# Mutating a nanobody against a CPCC family cysteine-rich protein

The target is a CPCC family cysteine-rich protein from Burkholderiaceae, possibly a single domain of it: MDLELDCQCDCCDYLTLSKKGDSQLCPVCFWEDDPACSFTKADARSEANHGLTLREARESFCRIGASCDDMLAHVLPPHARTHFRRVSRAE

The starting binder is a 124-residue nanobody: QVQLQQSGGGLVQAGGSLRLSCAASGRTSSIWQTGWFRQAPGKEREFVGGIYLRTGSTTYADSVRGRFTISRDDAKATVYLQMNSLKPEDTAVYYCATALIAIRLGRPSRYDIWGQGTQVTVSS

In silico complex, binder last:
């Protein structure tokens, strides 16, 4: 039972999800994939992420390596992230 | 493929302790997390606690926080639930479950593989 992780997390850009729109949790930043929040709706509040917006989560990831302070204890350490590809968004 | 075998459980007096085991076999490196759940007769299954195996980070339900501890032995691919200060309301069938992707720990419908269950009975 092999899962291909080829879907991009909207918060950290790593390919950590097997499917978008399935409430999967990114292990790199701990953002829960939320179809109500997207690149074009970065200021929408995410119930799945306790009211956090994607913009706030991306800023937090850049600053501390997690989608928010509360998730910092759960995220993969930076050296373990090398198991995932990170791709730029072409926008 | 992954299989789970539970052990431990049984009858104990209030205030006592038990340790439950959840031993995984098969492709155990595919496991992201293990959750512990319990179900008393006539009640819905409830989350007890869980662990993300890549980091070791744990989360517990409020009703067991401070009394139950999850640990693991990676060489045996086994996760343990140490239950201390047991109360009659802890009486239930306990299940371990695993997921092969990261999910929030307390969502039973998102776990793919379940152990067979073990009875824990706490007498007063």
């Amino acid at each position: 039972m092999d899962l291909e992780l080829d879907c991009q997390c909207d918060c950290c850009d790593y390919l950590t999800l097997s499917k978008k729109g399935d409430s999967q949790l990114c292990p790199v930043c701990f953002w829960e994939d939320d179809p109500a929040c997207s690149f074009t709706k970065a200021d929408a509040r995410s119930e799945a992420n306790h009211g956090l917006t994607l913009r706030e989560a991306r800023e937090s990831f850049c600053r501390i390596g997690a989608s928010c302070d509360d998730m910092l204890a759960h995220v993969l350490p930076p050296h373990a992230r090398t198991h995932f590809r990170r791709v730029s968004r072409a926008e | 493929q992954v299989q789970l075998q539970q052990s431990g459980g049984g009858l104990v007096q209030a205030g006592g302790s038990l340790r439950l085991s959840c031993a995984a076999s098969g492709r155990t490196s595919s496991i992201w997390q293990t959750g512990w759940f319990r179900q008393a007769p006539g009640k819905e299954r409830e989350f007890v606690g869980g662990i993300y195996l890549r980091t070791g980070s744990t989360t517990y339900a409020d009703s067991v926080r401070g009394r139950f501890t999850i640990s693991r032995d990676d060489a045996k691919a086994t996760v343990y639930l140490q239950m201390n200060s047991l109360k009659p309301e802890d009486t239930a069938v306990y299940y371990c479950a695993t997921a092969l992707i990261a999910i929030r720990l307390g969502r039973p419908s998102r776990y793919d593989i379940w152990g067979q269950g073990t009875q824990v009975t706490v007498s007063s």

The site consists mostly of target loops, including the stretch from S23 to E32, plus a helical patch around H74. The nanobody reaches it with all three binding loops, CDR1, CDR2 and CDR3. Numbering is sequential along each chain, not by an antibody scheme. All structures and binding effects here are computed, and none has been checked by experiment.

Each round mutates the best design so far and is compared with it.

## Round 1: R54T

Problem: What does a short threonine do in place of this CDR2 arginine?

Solution: R54T is predicted to stabilize the complex and is carried forward. R54 only grazes target L76, whereas T54 packs against it, taking over from binder T55. A compact side chain with a methyl group plausibly suits leucine better than a long, charged one. Binder Y52 also gains target H74, though CDR3 loses some packing on target L3 and E32.

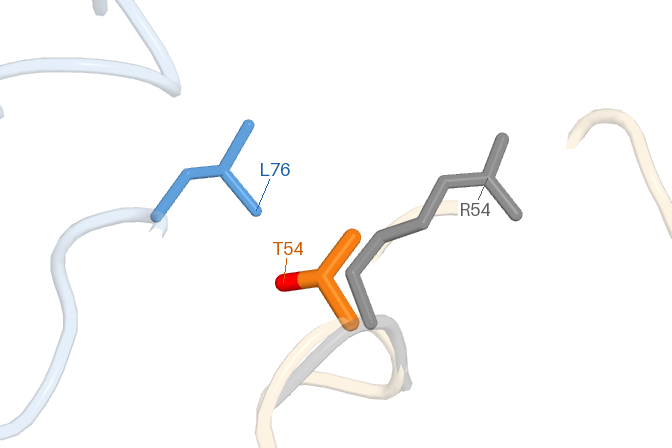
R54T beside target L76, with the old side chain gray, the new one orange and target residues blue. Dashes in these pictures mark polar contacts in a single prediction; the text goes by what most predictions agree on, which may be fewer bonds.

## Round 2: R27E/T59R/R110N

Problem: How does rearranging charges across the binder play out?

Solution: R27E/T59R/R110N is predicted to be strongly deleterious and is dropped. The model cannot place this variant reliably. R27 had formed a salt bridge with target D2, and R110 another with D22, while T59 only skimmed H74. Putting glutamate near an aspartate may be costly, but the three effects cannot be separated.

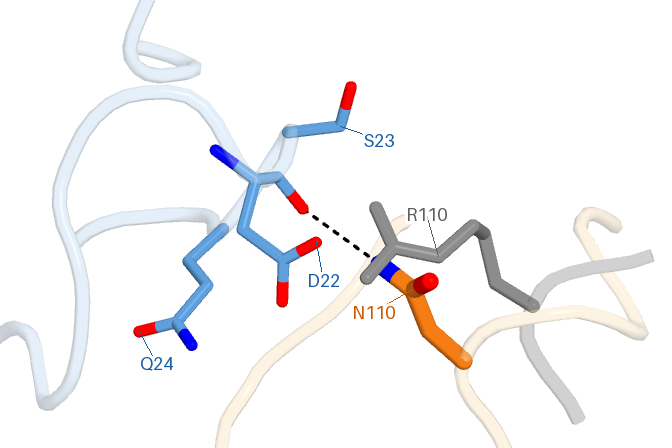
R110N with target D22, S23 and Q24.

## Round 3: A102V

Problem: What happens when this CDR3 alanine becomes valine?

Solution: A102V is predicted to destabilize the complex severely, so alanine stays. A102 makes a backbone-to-backbone hydrogen bond with target L25 and packs on L25 and P27. With valine, no dependable binding mode emerges. Valine branches right beside the backbone, which may crowd that close pairing.

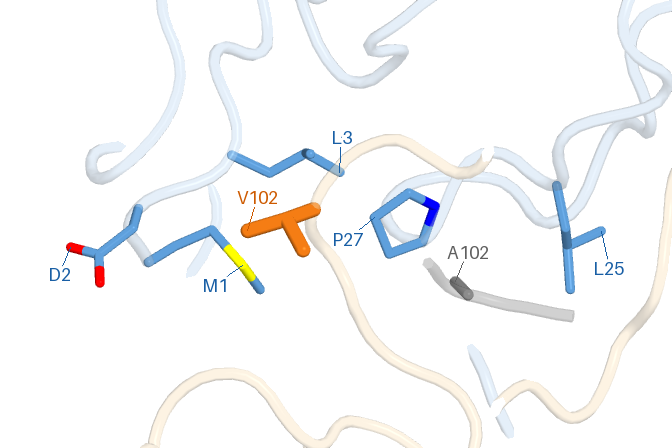
A102V laid onto the earlier design's pose, with target L3, L25 and P27 among the residues drawn.

## Round 4: I101S/R107Y

Problem: How do serine and tyrosine fare in CDR3?

Solution: I101S/R107Y is predicted to be neutral and is not adopted. S101 packs on target Q24, as isoleucine did. Y107 trades arginine's salt bridge with target E32 and hydrogen bond to the A48 backbone for a hydrogen bond to H50. Binder R110 switches from target D22 to E32, which may compensate.

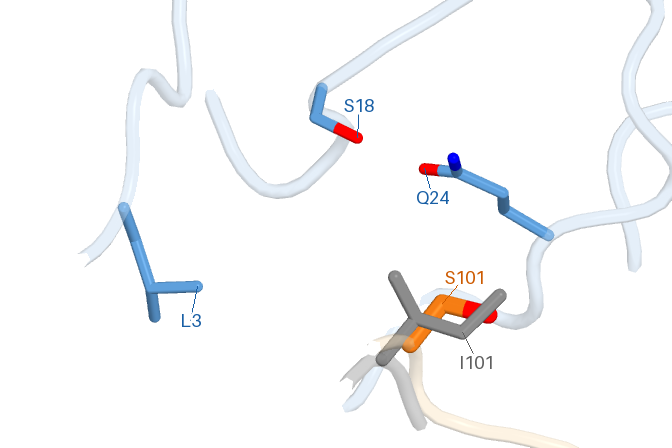
I101S with target L3, S18 and Q24.

## Round 5: L100F

Problem: What does an aromatic ring do at this CDR3 position?

Solution: L100F is predicted to be deleterious, and leucine remains. L100 brushes target L3, and the larger ring merely brushes M1 and L3. Binder I101 gains packing on target L3 while Y52 loses H74, so the added bulk seems to shift contacts without finding a snug seat.

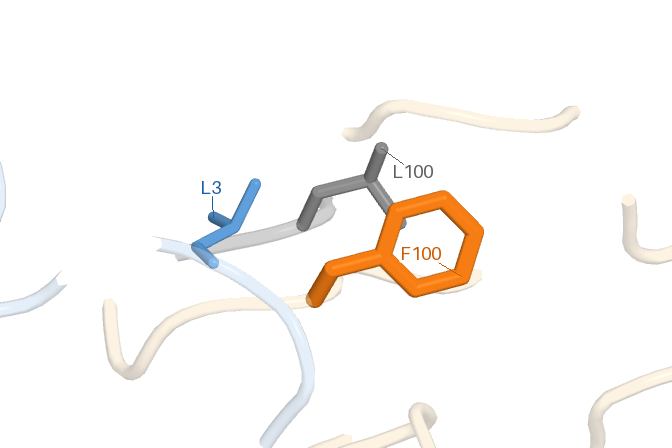
L100F next to target L3.

## Round 6: S57Q

Problem: How does a longer polar side chain behave in CDR2?

Solution: The prediction is that S57Q destabilizes the complex, so it is discarded. S57 hydrogen-bonds to target H74. Glutamine packs on A73 and H74 but loses that bond, suggesting that serine's short reach matters. Binder R110 also loses its hydrogen bond to the target S23 backbone.

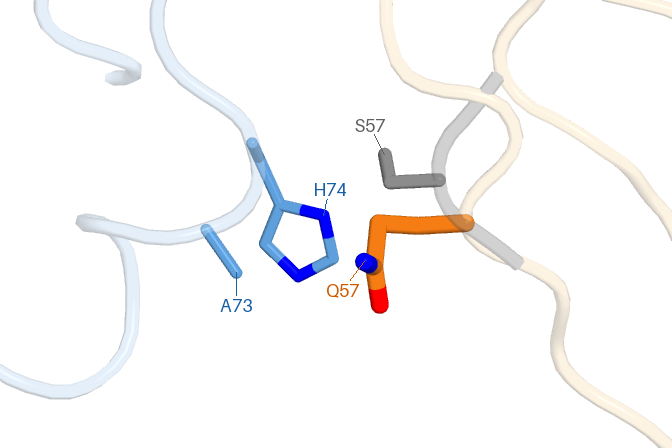
S57Q with target A73 and H74.

## Round 7: W32F/Y52M

Problem: What follows from replacing aromatics in CDR1 and CDR2?

Solution: W32F/Y52M is predicted to be highly deleterious and is set aside. W32 had rested on target P27 and F84, and Y52 on F30 and H74. The variant has no trustworthy modeled position. A smaller ring and a flexible methionine may cover these surfaces poorly, though either could be responsible.

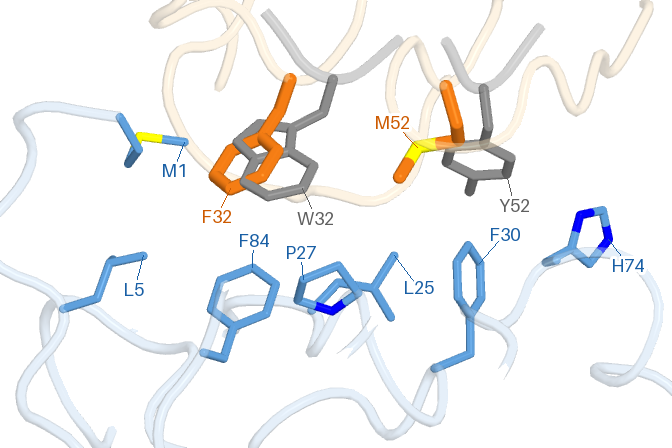
W32F/Y52M with target residues including P27, F30, H74 and F84.

## Round 8: S30M/L100K/R110G

Problem: What comes of one mutation in CDR1 and two in CDR3?

Solution: S30M/L100K/R110G is predicted to destabilize the complex greatly and is not kept. Its placement is uncertain. S30 and L100 had only grazed target D2 and L3, respectively, while R110 bonded to D22 and S23. Lysine brings charge near a leucine and glycine loosens the loop, but no single cause is established.

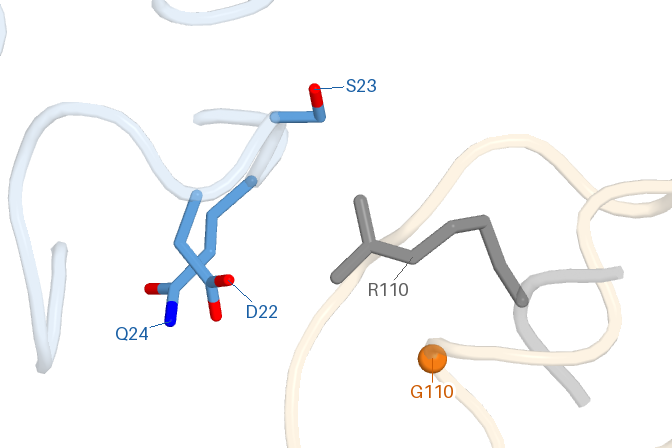
R110G with target D22, S23 and Q24.

## Round 9: Y52E/S57V/L100R

Problem: How does the interface respond to two new charges and a valine?

Solution: A strongly deleterious effect is predicted for Y52E/S57V/L100R, which is dropped. No convincing bound arrangement appears. Glutamate removes the ring that lay on target F30 and H74, valine cannot repeat serine's hydrogen bond to H74, and arginine puts charge near L3. Any of these could contribute.

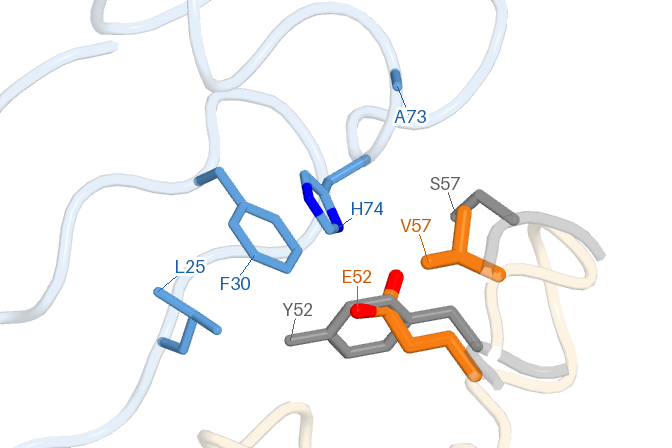
Y52E/S57V with target L25, F30, A73 and H74.

## Round 10: T58M

Problem: Does methionine at this CDR2 position change anything?

Solution: T58M is predicted to be neutral, and threonine stays. Neither side chain makes lasting contact with the target, which probably explains the indifference. Binder R110 loses its hydrogen bond to the target S23 backbone at no evident cost.

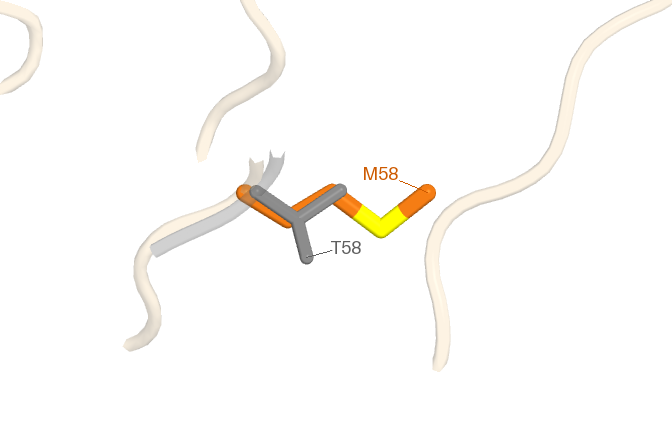
T58M, with no target residue close enough to be drawn.

## Round 11: Y52H/R107I

Problem: What do histidine in CDR2 and isoleucine in CDR3 bring?

Solution: Y52H/R107I is predicted to destabilize the complex sharply and is discarded. The model finds no reliable fit. Histidine offers a smaller, more polar ring to target F30 and H74, and isoleucine cannot bond to E32 or the A48 backbone. Since R107 was replaced without net harm in round 4, suspicion leans toward Y52H, without proof.

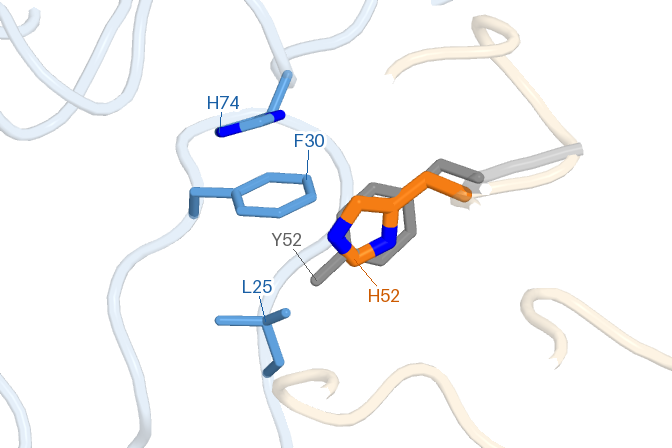
Y52H with target L25, F30 and H74.

## Round 12: Y52H/A102P

Problem: How does the same histidine fare alongside a CDR3 proline?

Solution: Y52H/A102P is also predicted to be severely deleterious, so neither mutation is kept. The binding mode is again unresolved. Besides the altered ring facing target F30, proline lacks an amide hydrogen and restricts the backbone, which could upset the pairing with target L25.

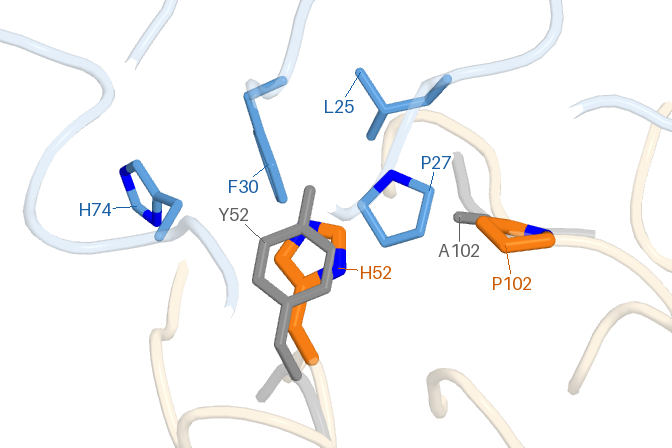
A102P/Y52H with target L25, P27, F30 and H74.

## Round 13: S57G/R104L

Problem: What is the effect of glycine in CDR2 and leucine in CDR3?

Solution: S57G/R104L is predicted to destabilize the complex heavily and is left behind. It yields no credible docked structure. R104 had packed on target L25, formed a salt bridge with E32, and hydrogen-bonded to N49 and the F30 backbone. Leucine can imitate only the packing, and glycine removes the hydroxyl that bonded to target H74.

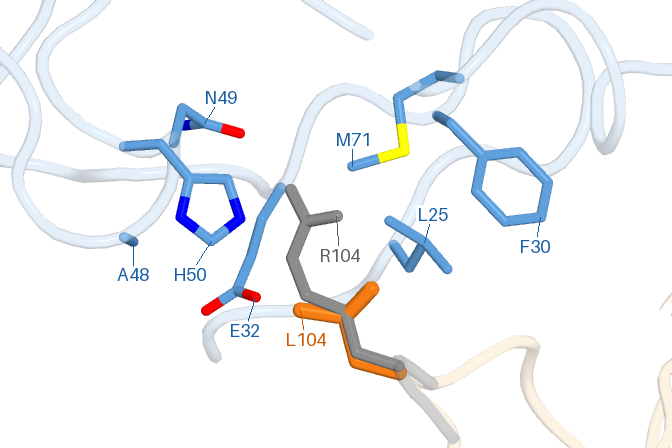
R104L with target residues including L25, F30, E32 and N49.

## Round 14: Y52L/R104Y

Problem: What happens when CDR2 gives up a tyrosine and CDR3 gains one?

Solution: Y52L/R104Y is predicted to be very deleterious and is dropped. Where it would sit remains unclear. Leucine has no flat face for target F30 and H74, and tyrosine has no positive charge for E32. Both losses could matter.

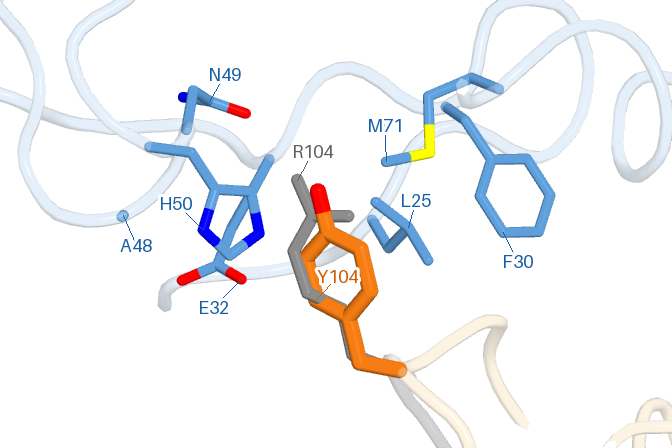
R104Y with target residues including L25, F30, E32 and N49.

## Round 15: I101V/P108L/R110L

Problem: How do three aliphatic substitutions in CDR3 fare?

Solution: I101V/P108L/R110L is predicted to be beneficial and becomes the best design so far. V101 keeps the packing on target Q24, and L108, like proline, makes no stable target contact. L110 packs on target S23, giving up arginine's salt bridge with D22 and hydrogen bonds to the D22 and S23 backbone. Binder Y52 gains target L25, while A102 loses P27. The salt bridge thus looks dispensable, but the contacts do not reveal which mutation helps.

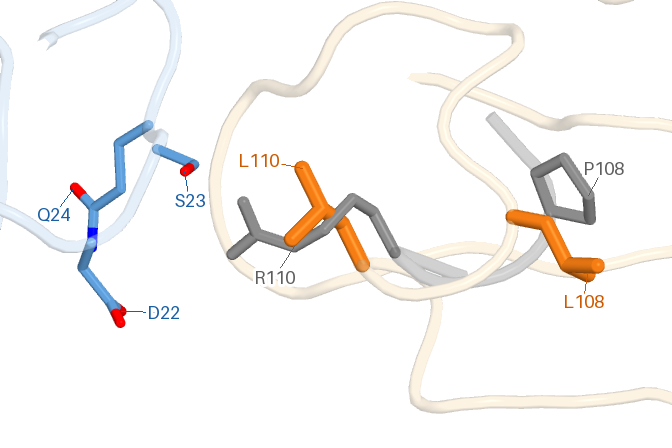
R110L/P108L with target D22, S23 and Q24.

## Round 16: W32Y/I103V/D112S

Problem: What do smaller side chains in CDR1 and CDR3 do?

Solution: W32Y/I103V/D112S is predicted to destabilize the complex and is not adopted. Y32 packs on target P27 and F84, where tryptophan in the best design so far packs only on P27. Position 103 still just grazes target L25, and 112 has no steady contact. Binder R27 loses packing on target M1, and R104 a hydrogen bond to the A48 backbone, but A102 regains P27. These mixed changes do not clearly explain the outcome.

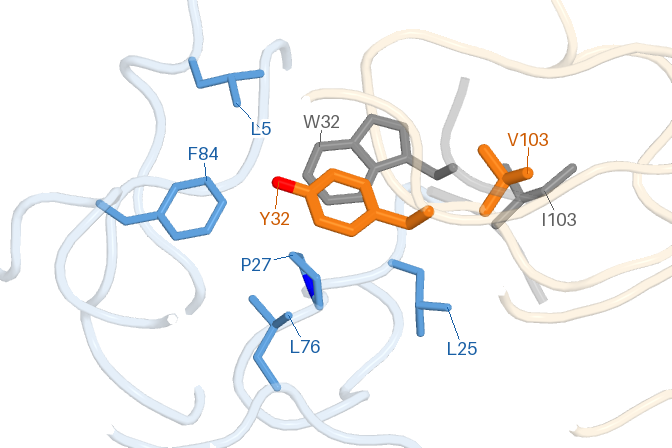
W32Y/I103V with target residues including L25, P27 and F84.

## Round 17: R27Y/R104H

Problem: How do rings perform in place of arginines in CDR1 and CDR3?

Solution: R27Y/R104H is predicted to be strongly deleterious and is discarded. Y27 loses the salt bridge with target D2 and only skims M1. H104 packs on target L25, E32 and M71, but lacks arginine's salt bridge with E32 and hydrogen bonds to N49 and the F30 and A48 backbone. Histidine is probably too short and too weakly charged for that network.

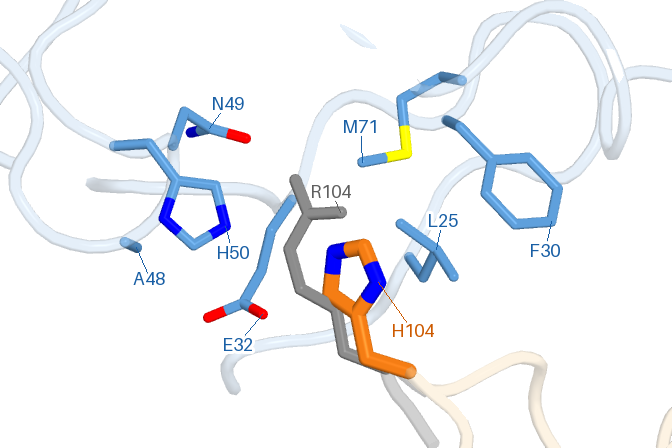
R104H with target L25, F30, E32, A48, N49, H50 and M71.

## Round 18: R27Y/A102F

Problem: How does that CDR1 tyrosine fare alongside a CDR3 phenylalanine?

Solution: R27Y/A102F is predicted to stabilize the complex greatly, and both mutations are carried forward. F102 keeps the backbone hydrogen bond with target L25 and extends its packing from L25 to C26, P27 and F30. Y27 again only skims target M1, and binder T55 takes back target L76 from T54.

The ring is the likelier source of the gain, although it is not tested alone. Unlike valine, phenylalanine branches away from the backbone, so it may fill this nonpolar patch without crowding the pairing. Y27's presence here also points to R104H as the main liability in round 17.

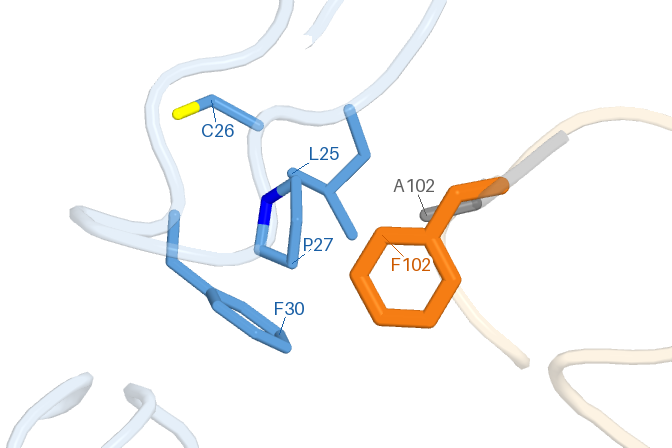
A102F with target L25, C26, P27 and F30.

## Round 19: A99P/F102L

Problem: What do proline and leucine do in CDR3?

Solution: A99P/F102L is predicted to destabilize the complex substantially and is dropped. L102 retains the backbone bond and packing on target L25, P27 and F30, but misses C26. Position 99 has no lasting target contact either way. Binder R104 loses its bond to the target F30 backbone, and L110 its packing on S23. Leucine may fill the patch less well, or proline may distort the loop.

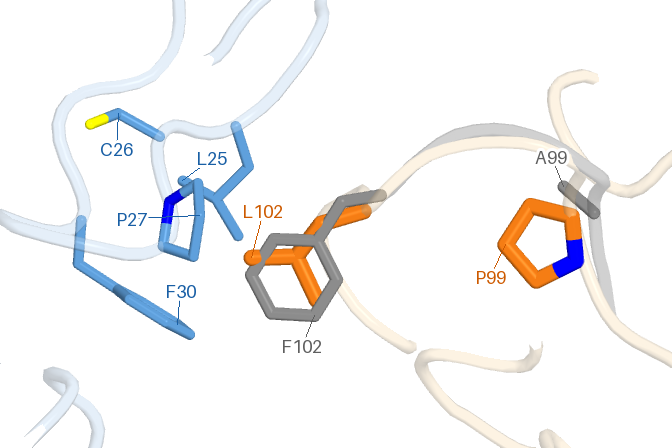
F102L/A99P with target L25, C26, P27 and F30.

## The resulting design

The best design overall comes from round 18 and carries R27Y/R54T/I101V/A102F/P108L/R110L. Its interface is modeled with confidence, and it is predicted to bind far better than the starting nanobody.

Its sequence is: QVQLQQSGGGLVQAGGSLRLSCAASGYTSSIWQTGWFRQAPGKEREFVGGIYLTTGSTTYADSVRGRFTISRDDAKATVYLQMNSLKPEDTAVYYCATALVFIRLGRLSLYDIWGQGTQVTVSS

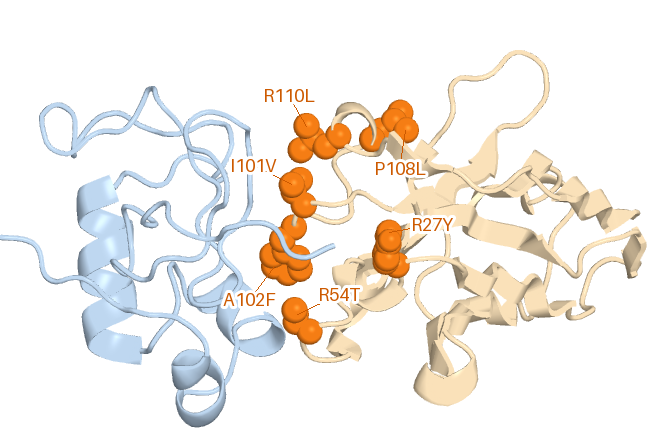
The whole final complex, with the target pale blue, the binder pale orange and side chains that differ from the start as orange spheres.

## What this target wants

The predictions favor a CDR3 that pairs its backbone with target L25 at position 102 and lays a phenylalanine across L25, C26, P27 and F30. They also favor arginine at binder 104, which reaches target E32, N49 and nearby backbone. Around this core, the preferred binder residues are tryptophan at 32 for target P27 and F84, tyrosine at 52 for L25, F30 and H74, serine at 57 for a hydrogen bond to H74, and threonine over arginine at 54, near L76.

Binder positions 58, 101 and 107 appear more forgiving, and the salt bridges to target D2 and D22 can be given up in the combinations carried forward.

The clearest mutations to avoid, each predicted to be deleterious alone, are A102V, S57Q and L100F. Every variant replacing binder Y52 or R104 is also predicted to fare far worse, though always alongside other mutations, so the predictions favor leaving both in place.